Designing a minibinder for a DUF2835 protein

An exposed strand edge offers backbone groups that are already hydrogen bonded to water. A binder has to replace that water with partners of its own while accommodating the greasy and charged side chains nearby. That is the problem posed by this site on a DUF2835 domain-containing protein from Gammaproteobacteria. All structures here are modeled, so every effect on binding is a prediction rather than a measurement.

The target sequence is: MQRIYRFRLELSPEQCLGYYQGIIQYVLVQAESGERVQLRAENFRAFITHNGLSGRFELTTTQHGKFVALKKIN

The starting 88-residue minibinder is: MSEELREFLRRAAELILEAAREEGIEVPFDDPEEVFRELEEMARNQRLGLEVTDRGVSLVFRTPPGLFAVSPRGVRFIPREDVHIVED

Structure prediction before any mutation:
Amino acid sequence: MQRIYRFRLELSPEQCLGYYQGIIQYVLVQAESGERVQLRAENFRAFITHNGLSGRFELTTTQHGKFVALKKIN
Amino acid sequence: MSEELREFLRRAAELILEAAREEGIEVPFDDPEEVFRELEEMARNQRLGLEVTDRGVSLVFRTPPGLFAVSPRGVRFIPREDVHIVED
């Protein structure tokens, strides 16, 4: 059985570049369900633009916490 | 690593140790310099994290009992059991 977490992020371009590319390996977010979830920062790379990183995301994991997919659902 | 980031990590080390003592959280260090060296090592090895909430962004480092989230607003401790860690 897979687990699904939905969360919203809003990061400026400066926040993405200044913190993310220098020393950041993982990102801690709070899902809309209230759960705190930590995932690798690399998983967001495809969604970073010149406007930063923003939107609503859906993370799918296995029941044991392995990464399956990350999608931007707006 | 920039000198600006290094100075931030030194301040974070002091705040982390202070917060750990106030919360009764056991950490393996008694000295802010030792905490700073650990943070510096984590930064060098890309083992630091970022917490993103609607309140802002915090620098995060993980210890066995949990996570310390550090920002200009202060330090928060997040117990290990309160975090779902996603692995590759």
């Amino acid at each position: 059985m897979q687990r699904i977490y939905r969360f919203r992020l809003e990061l400026s371009p400066e926040q993405c570049l200044g913190y993310y590319q220098g020393i950041i390996q993982y990102v801690l977010v709070q899902a809309e369900s209230g759960e705190r979830v930590q995932l690798r920062a690399e998983n967001f790379r495809a969604f970073i633009t010149h406007n930063g990183l923003s939107g609503r995301f859906e993370l799918t994991t296995t029941q044991h916490g392995k990464f399956v997919a990350l999608k931007k659902i707006n | 690593m920039s000198e600006e980031l290094r100075e931030f990590l030194r301040r974070a080390a002091e705040l982390i140790l202070e917060a750990a003592r106030e919360e009764g959280i056991e950490v393996p260090f008694d000295d802010p310099e030792e905490v700073f060296r650990e943070l510096e090592e984590m930064a060098r090895n890309q083992r630091l994290g970022l917490e993103v909430t609607d309140r802002g962004v915090s620098l995060v480092f993980r210890t066995p009992p949990g996570l310390f989230a550090v920002s200009p607003r202060g330090v928060r401790f997040i117990p290990r059991e309160d975090v779902h860690i996603v692995e590759d």

In the starting model, binder Leu48, Leu50 and Val52 pair with the target backbone at Gln25, Tyr26 and Leu28. Binder His84 and Val86 pair with another stretch, at target Arg36 and Gln38. This design is the initial baseline. Each step mutates the binder and is compared with the baseline, the best design so far.

Step 1 combines p.Arg62Ile and p.Ile85Arg, and predicted affinity is essentially unchanged. Both positions go from glancing contact to closer packing, Ile62 against target Tyr26 and Arg85 against target Gln38. Binder Val60 loses its contact with that tyrosine, perhaps offsetting the gains. Neither mutation is kept.

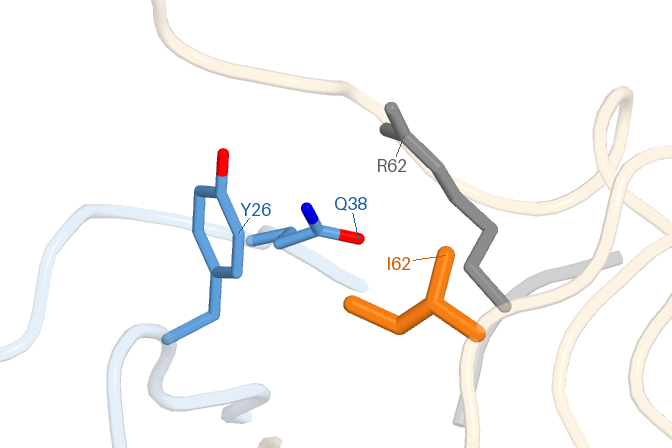
The p.Arg62Ile site with target Tyr26 and Gln38, showing the old side chain in gray, the new one in orange and target residues in blue. Each close-up shows one of several predicted models, with close polar atoms joined by dashes; the description keeps to bonds found in a majority of the models.

Step 2, p.Leu50Tyr, is predicted to be tolerated, without an advantage. Tyrosine preserves leucine's backbone pairing and contact with target Ile24, reaches target Leu11 and Gln15, and hydrogen bonds to the Gln15 backbone. The cost of taking its hydroxyl out of water may cancel these additions. Leucine stays.

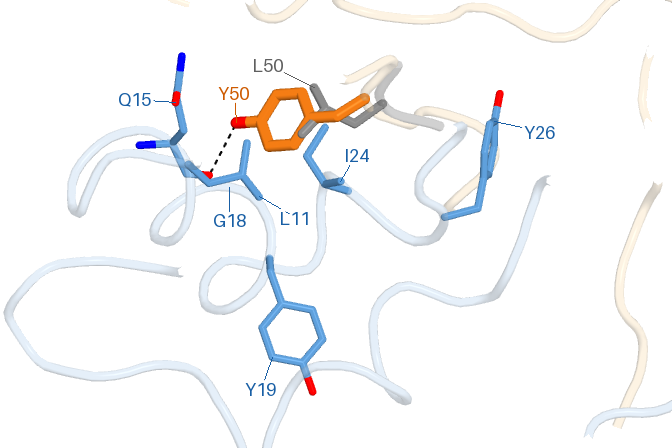
The p.Leu50Tyr site with target residues including Leu11, Gln15 and Ile24.

Step 3 makes p.Phe61Asn, and predicted affinity decreases sharply. Either side chain only grazes target Tyr26, and binder Arg47 and Leu67 even gain contacts with it, so the interface does not explain the drop. The phenylalanine, which is retained, may support the binder's own fold.

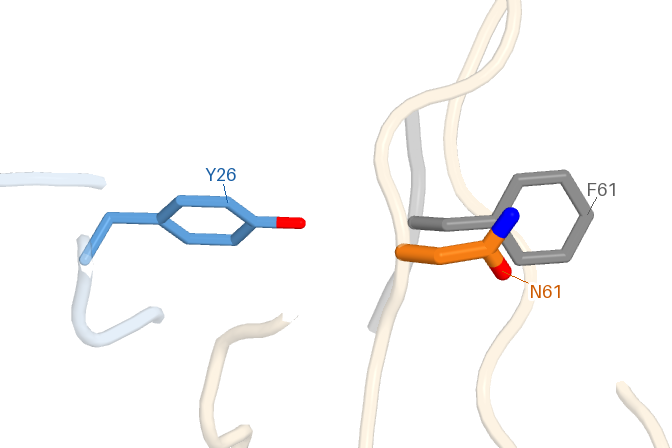
The p.Phe61Asn site beside target Tyr26.

Step 4 pairs p.Leu59Phe with p.Ile85Leu and comes out about level in the prediction. Where Leu59 only brushes target Ile24, the larger ring lies against target Tyr19, Ile23 and Ile24. Binder Leu85 settles against target Gln38. The extra contact brings no clear benefit, and the baseline stands.

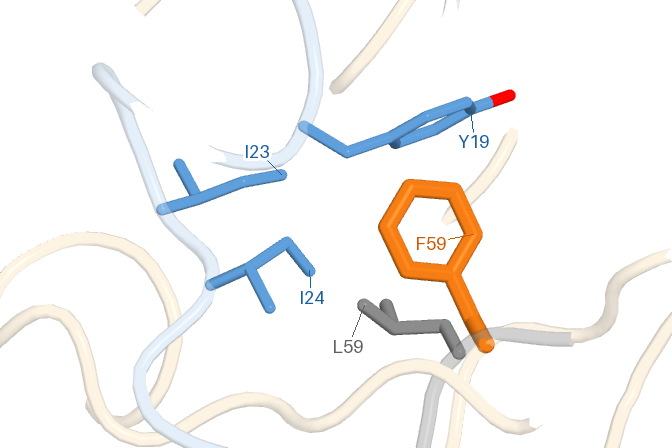
The p.Leu59Phe site with target Tyr19, Ile23 and Ile24.

Step 5 introduces p.Val52Ile and p.Ile85Tyr, and predicted affinity increases. Ile52 keeps valine's contacts with target Leu9 and Leu11 and its backbone pairing with target Leu28, while also reaching target Val27. An extra carbon plausibly fills this hydrophobic patch better. Binder Tyr85 rests against target Gln38, which isoleucine hardly reaches. The credit cannot be divided, and both mutations enter the baseline.

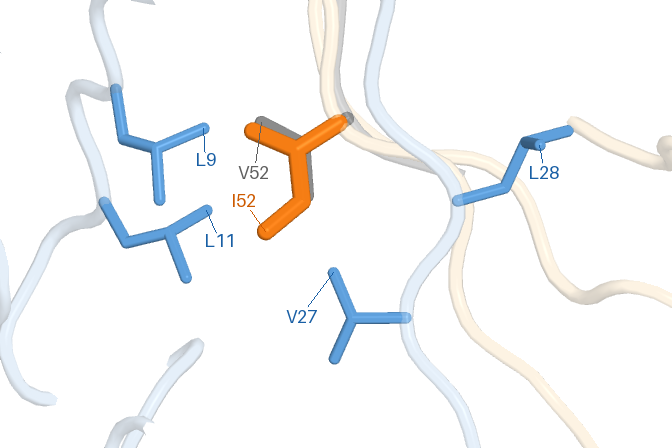
The p.Val52Ile site among target Leu9, Leu11, Val27 and Leu28.

Step 6 applies p.Leu50Tyr to this new baseline and is computed to be unfavorable. Tyrosine again keeps the contact with target Ile24 and bonds to the backbone of target Gln15, but now lacks the packing against target Leu11. The larger binder Ile52 may leave the ring less room there. The mutation is dropped.

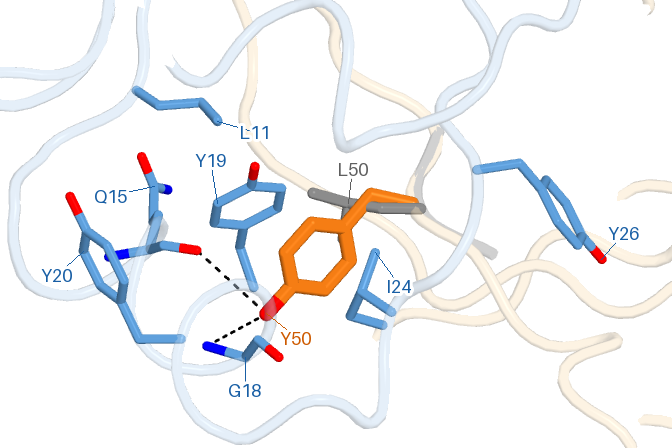
The p.Leu50Tyr site with target residues including Leu11, Gln15, Tyr20 and Ile24.

With p.Ala43Tyr and p.Asp88Gln in step 7, predicted affinity is lower. Tyr43 meets target Ile23 just as alanine does, adding bulk but no new partner. Gln88 gives up aspartate's salt bridge to target Arg40, though it stays against that residue, touches target Phe67 and hydrogen bonds to target Asn43. Either mutation could be responsible, and neither is kept.

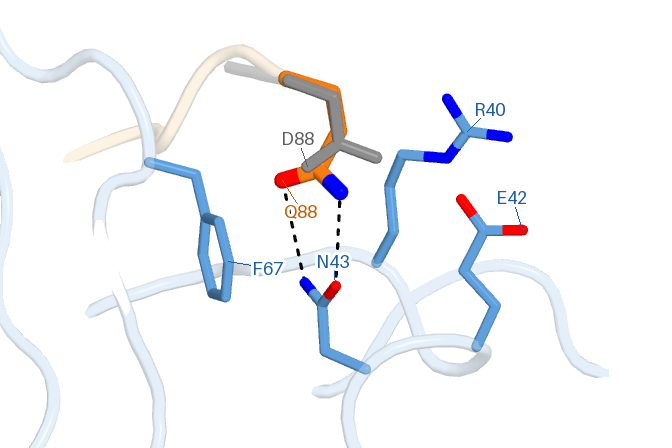
The p.Asp88Gln site with target Arg40, Glu42, Asn43 and Phe67.

Step 8, p.Met42Arg, comes out far ahead in the prediction. Methionine has no steady contact with the target and arginine only skims target Ile23, so direct contact explains little. Elsewhere, binder Gln46 now lies against target Ile24 and hydrogen bonds to its backbone, while binder Val57 meets target Tyr20. Arginine may act indirectly, by changing how its helix and the following loop sit. It joins the baseline.

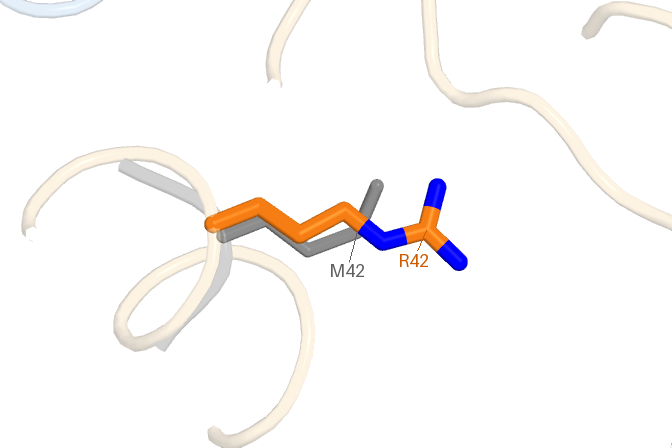
The p.Met42Arg site, with no target residue near enough to be drawn.

Step 9 makes p.Gln46Thr, and predicted affinity holds about steady. The shorter threonine still touches target Gly22 and Ile23 but loses Ile24, and its hydrogen bond moves from the backbone of Ile24 to that of Gly22. One polar attachment to this target loop seems to substitute for another. Glutamine remains.

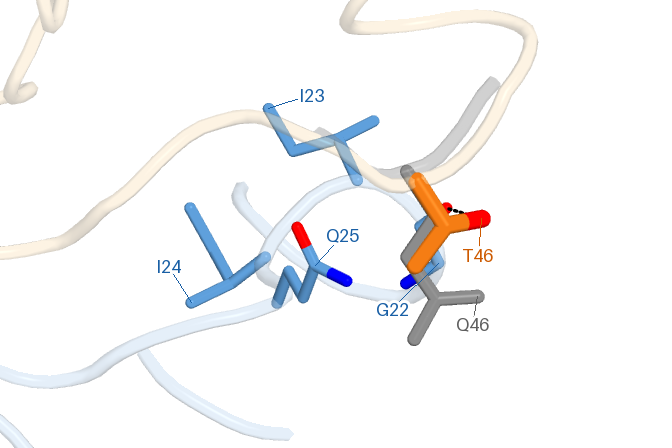
The p.Gln46Thr site along target Gly22, Ile23, Ile24 and Gln25.

Step 10 combines p.Leu5Val and p.Leu59Lys and is predicted to be severely damaging. Val5 loses leucine's contacts with target Tyr19 and Ile23, while Lys59 puts a charge near the greasy target Ile24. The contacts gained in step 8 also disappear. Lost packing and a poorly placed charge are both plausible causes, and the pair is discarded.

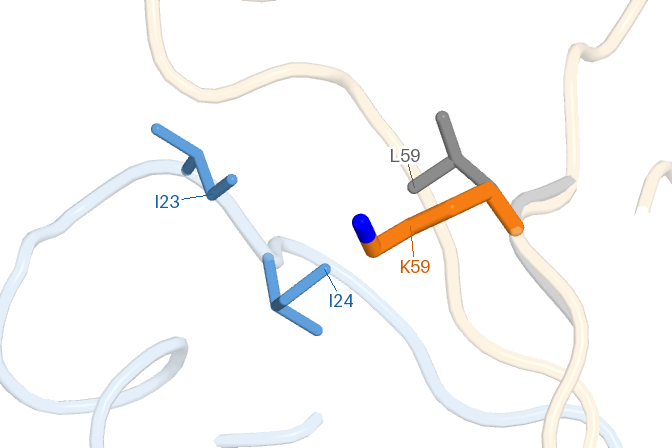
The p.Leu59Lys site near target Ile23 and Ile24.

In step 11, p.Val83Glu leaves predicted affinity much lower. Valine sits against target Leu28, whereas glutamate loses that contact and only skirts target Arg36 and Gln38. A carboxylate probably suits this partly hydrophobic spot poorly. New contacts from binder Leu48 and Arg62 do not compensate, so valine stays.

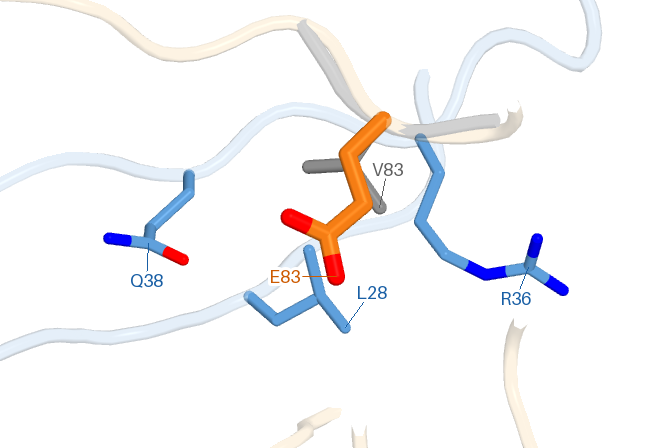
The p.Val83Glu site with target Leu28, Arg36 and Gln38.

Step 12 brings p.Leu50Tyr to the baseline containing Arg42, and it comes out far behind in the prediction. Here leucine touches target Tyr20 as well as Ile24. Tyrosine trades Tyr20 for target Gly18, bonding to its backbone, while binder Leu5 and Val57 lose target Tyr19 and Tyr20, respectively. The ring may disrupt packing that the starting design lacks, which would explain why it is tolerated there. Leucine is retained.

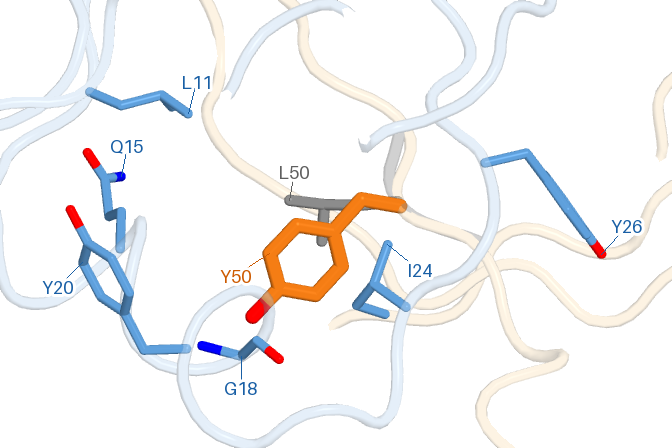
The p.Leu50Tyr site with target residues including Gly18, Tyr20 and Ile24.

Step 13 joins p.Gln46Pro to p.Asp88Asn and is computed to be strongly unfavorable. Proline cannot donate a hydrogen bond, and of glutamine's partners it keeps only target Ile23. Asn88 exchanges the salt bridge for hydrogen bonds with target Glu42, Asn43 and Lys66. Binder Leu5, Val57 and Val86 also shed contacts. Proline may distort the binder loop, though this step does not isolate it. Both mutations are dropped.

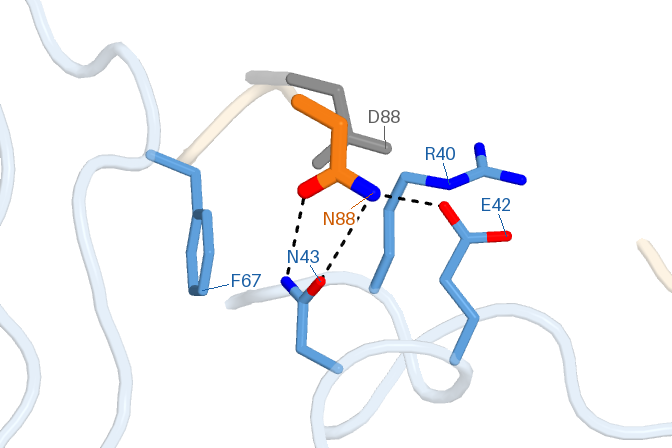
The p.Asp88Asn site with target Arg40, Glu42, Asn43 and Phe67.

Step 14, p.Val83Ala, is predicted to be tolerated, and the baseline is unchanged. Alanine leaves target Leu28 and touches target Arg36 instead. The Leu28 contact therefore looks dispensable, suggesting that glutamate's penalty in step 11 comes from its charge or size.

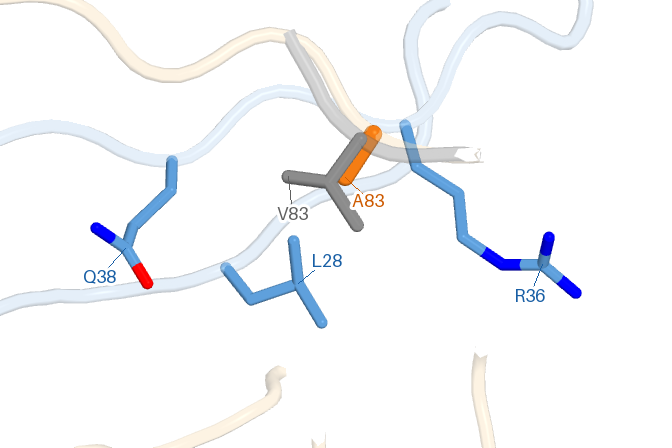
The p.Val83Ala site with target Leu28, Arg36 and Gln38.

Step 15 makes p.Arg42Val and p.Tyr85Leu, and predicted affinity decreases steeply. Leu85 still meets target Gln38, while Val42 has no steady partner. Binder Leu5 loses target Tyr19, binder Ala43 loses target Ile23, and binder Gln46 loses its bond to target Ile24. Binder Val57 gains target Gln15. This partial reversal of step 8 points toward position 42, without excluding position 85. Neither mutation is kept.

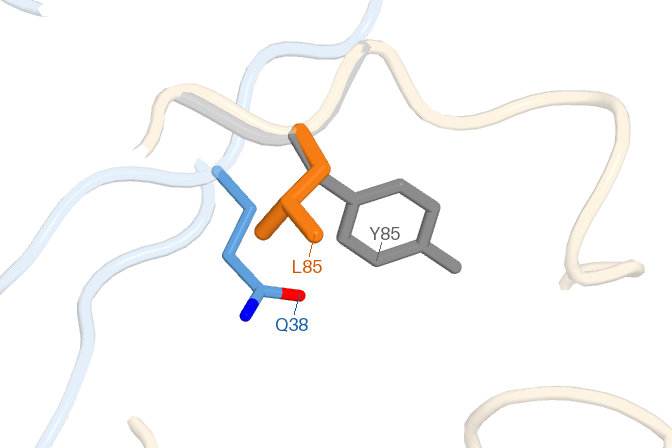
The p.Tyr85Leu site beside target Gln38.

With p.Phe29Trp and p.Asp88Asn in step 16, predicted affinity hardly moves, so the baseline stands. Neither ring at position 29 makes steady contact with the target. Asn88 again swaps the salt bridge for hydrogen bonds to target Glu42 and Asn43, and binder Val86 loses its packing against target Gln38. The salt bridge appears replaceable, making proline the likelier cause in step 13.

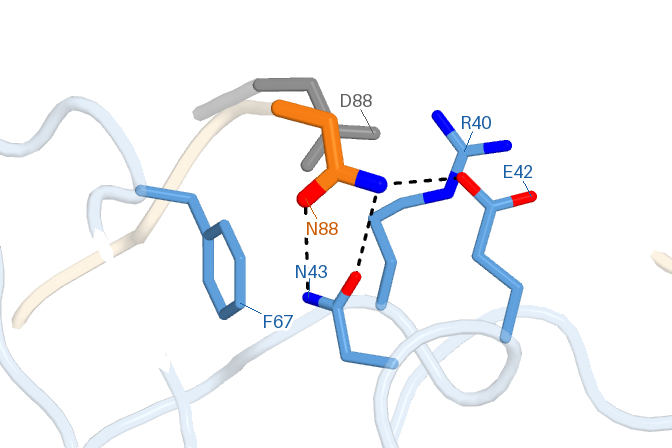
The p.Asp88Asn site among target Arg40, Glu42, Asn43 and Phe67.

Step 17 pairs p.Leu48Ser with p.Asp82Gly and is predicted to be damaging. Ser48 keeps leucine's backbone bonds to target Ile23 and Gln25 and extends the pairing to target Tyr26, but binder Gln46 loses its hold on target Ile24. Position 82 only brushes target Arg36 before and after. The smaller residues may loosen the binder, although their effects cannot be separated. Both are discarded.

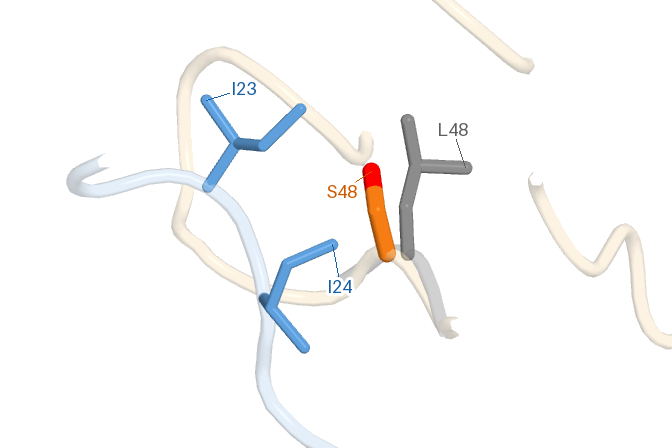
The p.Leu48Ser site with target Ile23 and Ile24.

The best design overall carries p.Met42Arg, p.Val52Ile and p.Ile85Tyr. Its predicted affinity is much higher than that of the starting design, and its interface is modeled with confidence.

Its sequence is: MSEELREFLRRAAELILEAAREEGIEVPFDDPEEVFRELEERARNQRLGLEITDRGVSLVFRTPPGLFAVSPRGVRFIPREDVHYVED

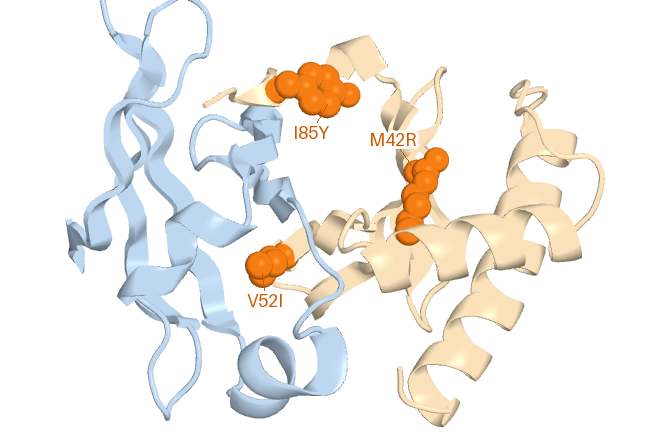
The whole final complex, with the target in pale blue, the binder in pale orange and side chains that differ from the start as orange spheres.

For this target, the predictions favor backbone pairing through binder positions 48, 50 and 52 and through 84, 86 and 87, with well-fitted hydrophobic side chains alongside. Binder Leu5, Leu50 and Val57 cover target Tyr19, Tyr20, Ile23 and Ile24, while binder Val86 meets target Leu39, Thr61 and Phe67. Ile52, against target Leu9, Leu11 and Val27, is favored together with Tyr85, against target Gln38. Arginine is favored at binder position 42, apparently for an indirect effect. Glutamine or threonine at 46 can hydrogen bond to the target loop, a small nonpolar residue suits 83, and aspartate or asparagine serves at 88.

The predictions disfavor tyrosine at binder position 50 once the surrounding packing is closer, glutamate at 83, and asparagine in place of Phe61. Paired mutations also cast doubt, less directly, on valine at 5 or 42, proline at 46 and lysine at 59. Added contacts alone are a poor guide to predicted affinity here, so each mutation is best judged by what happens across the whole interface.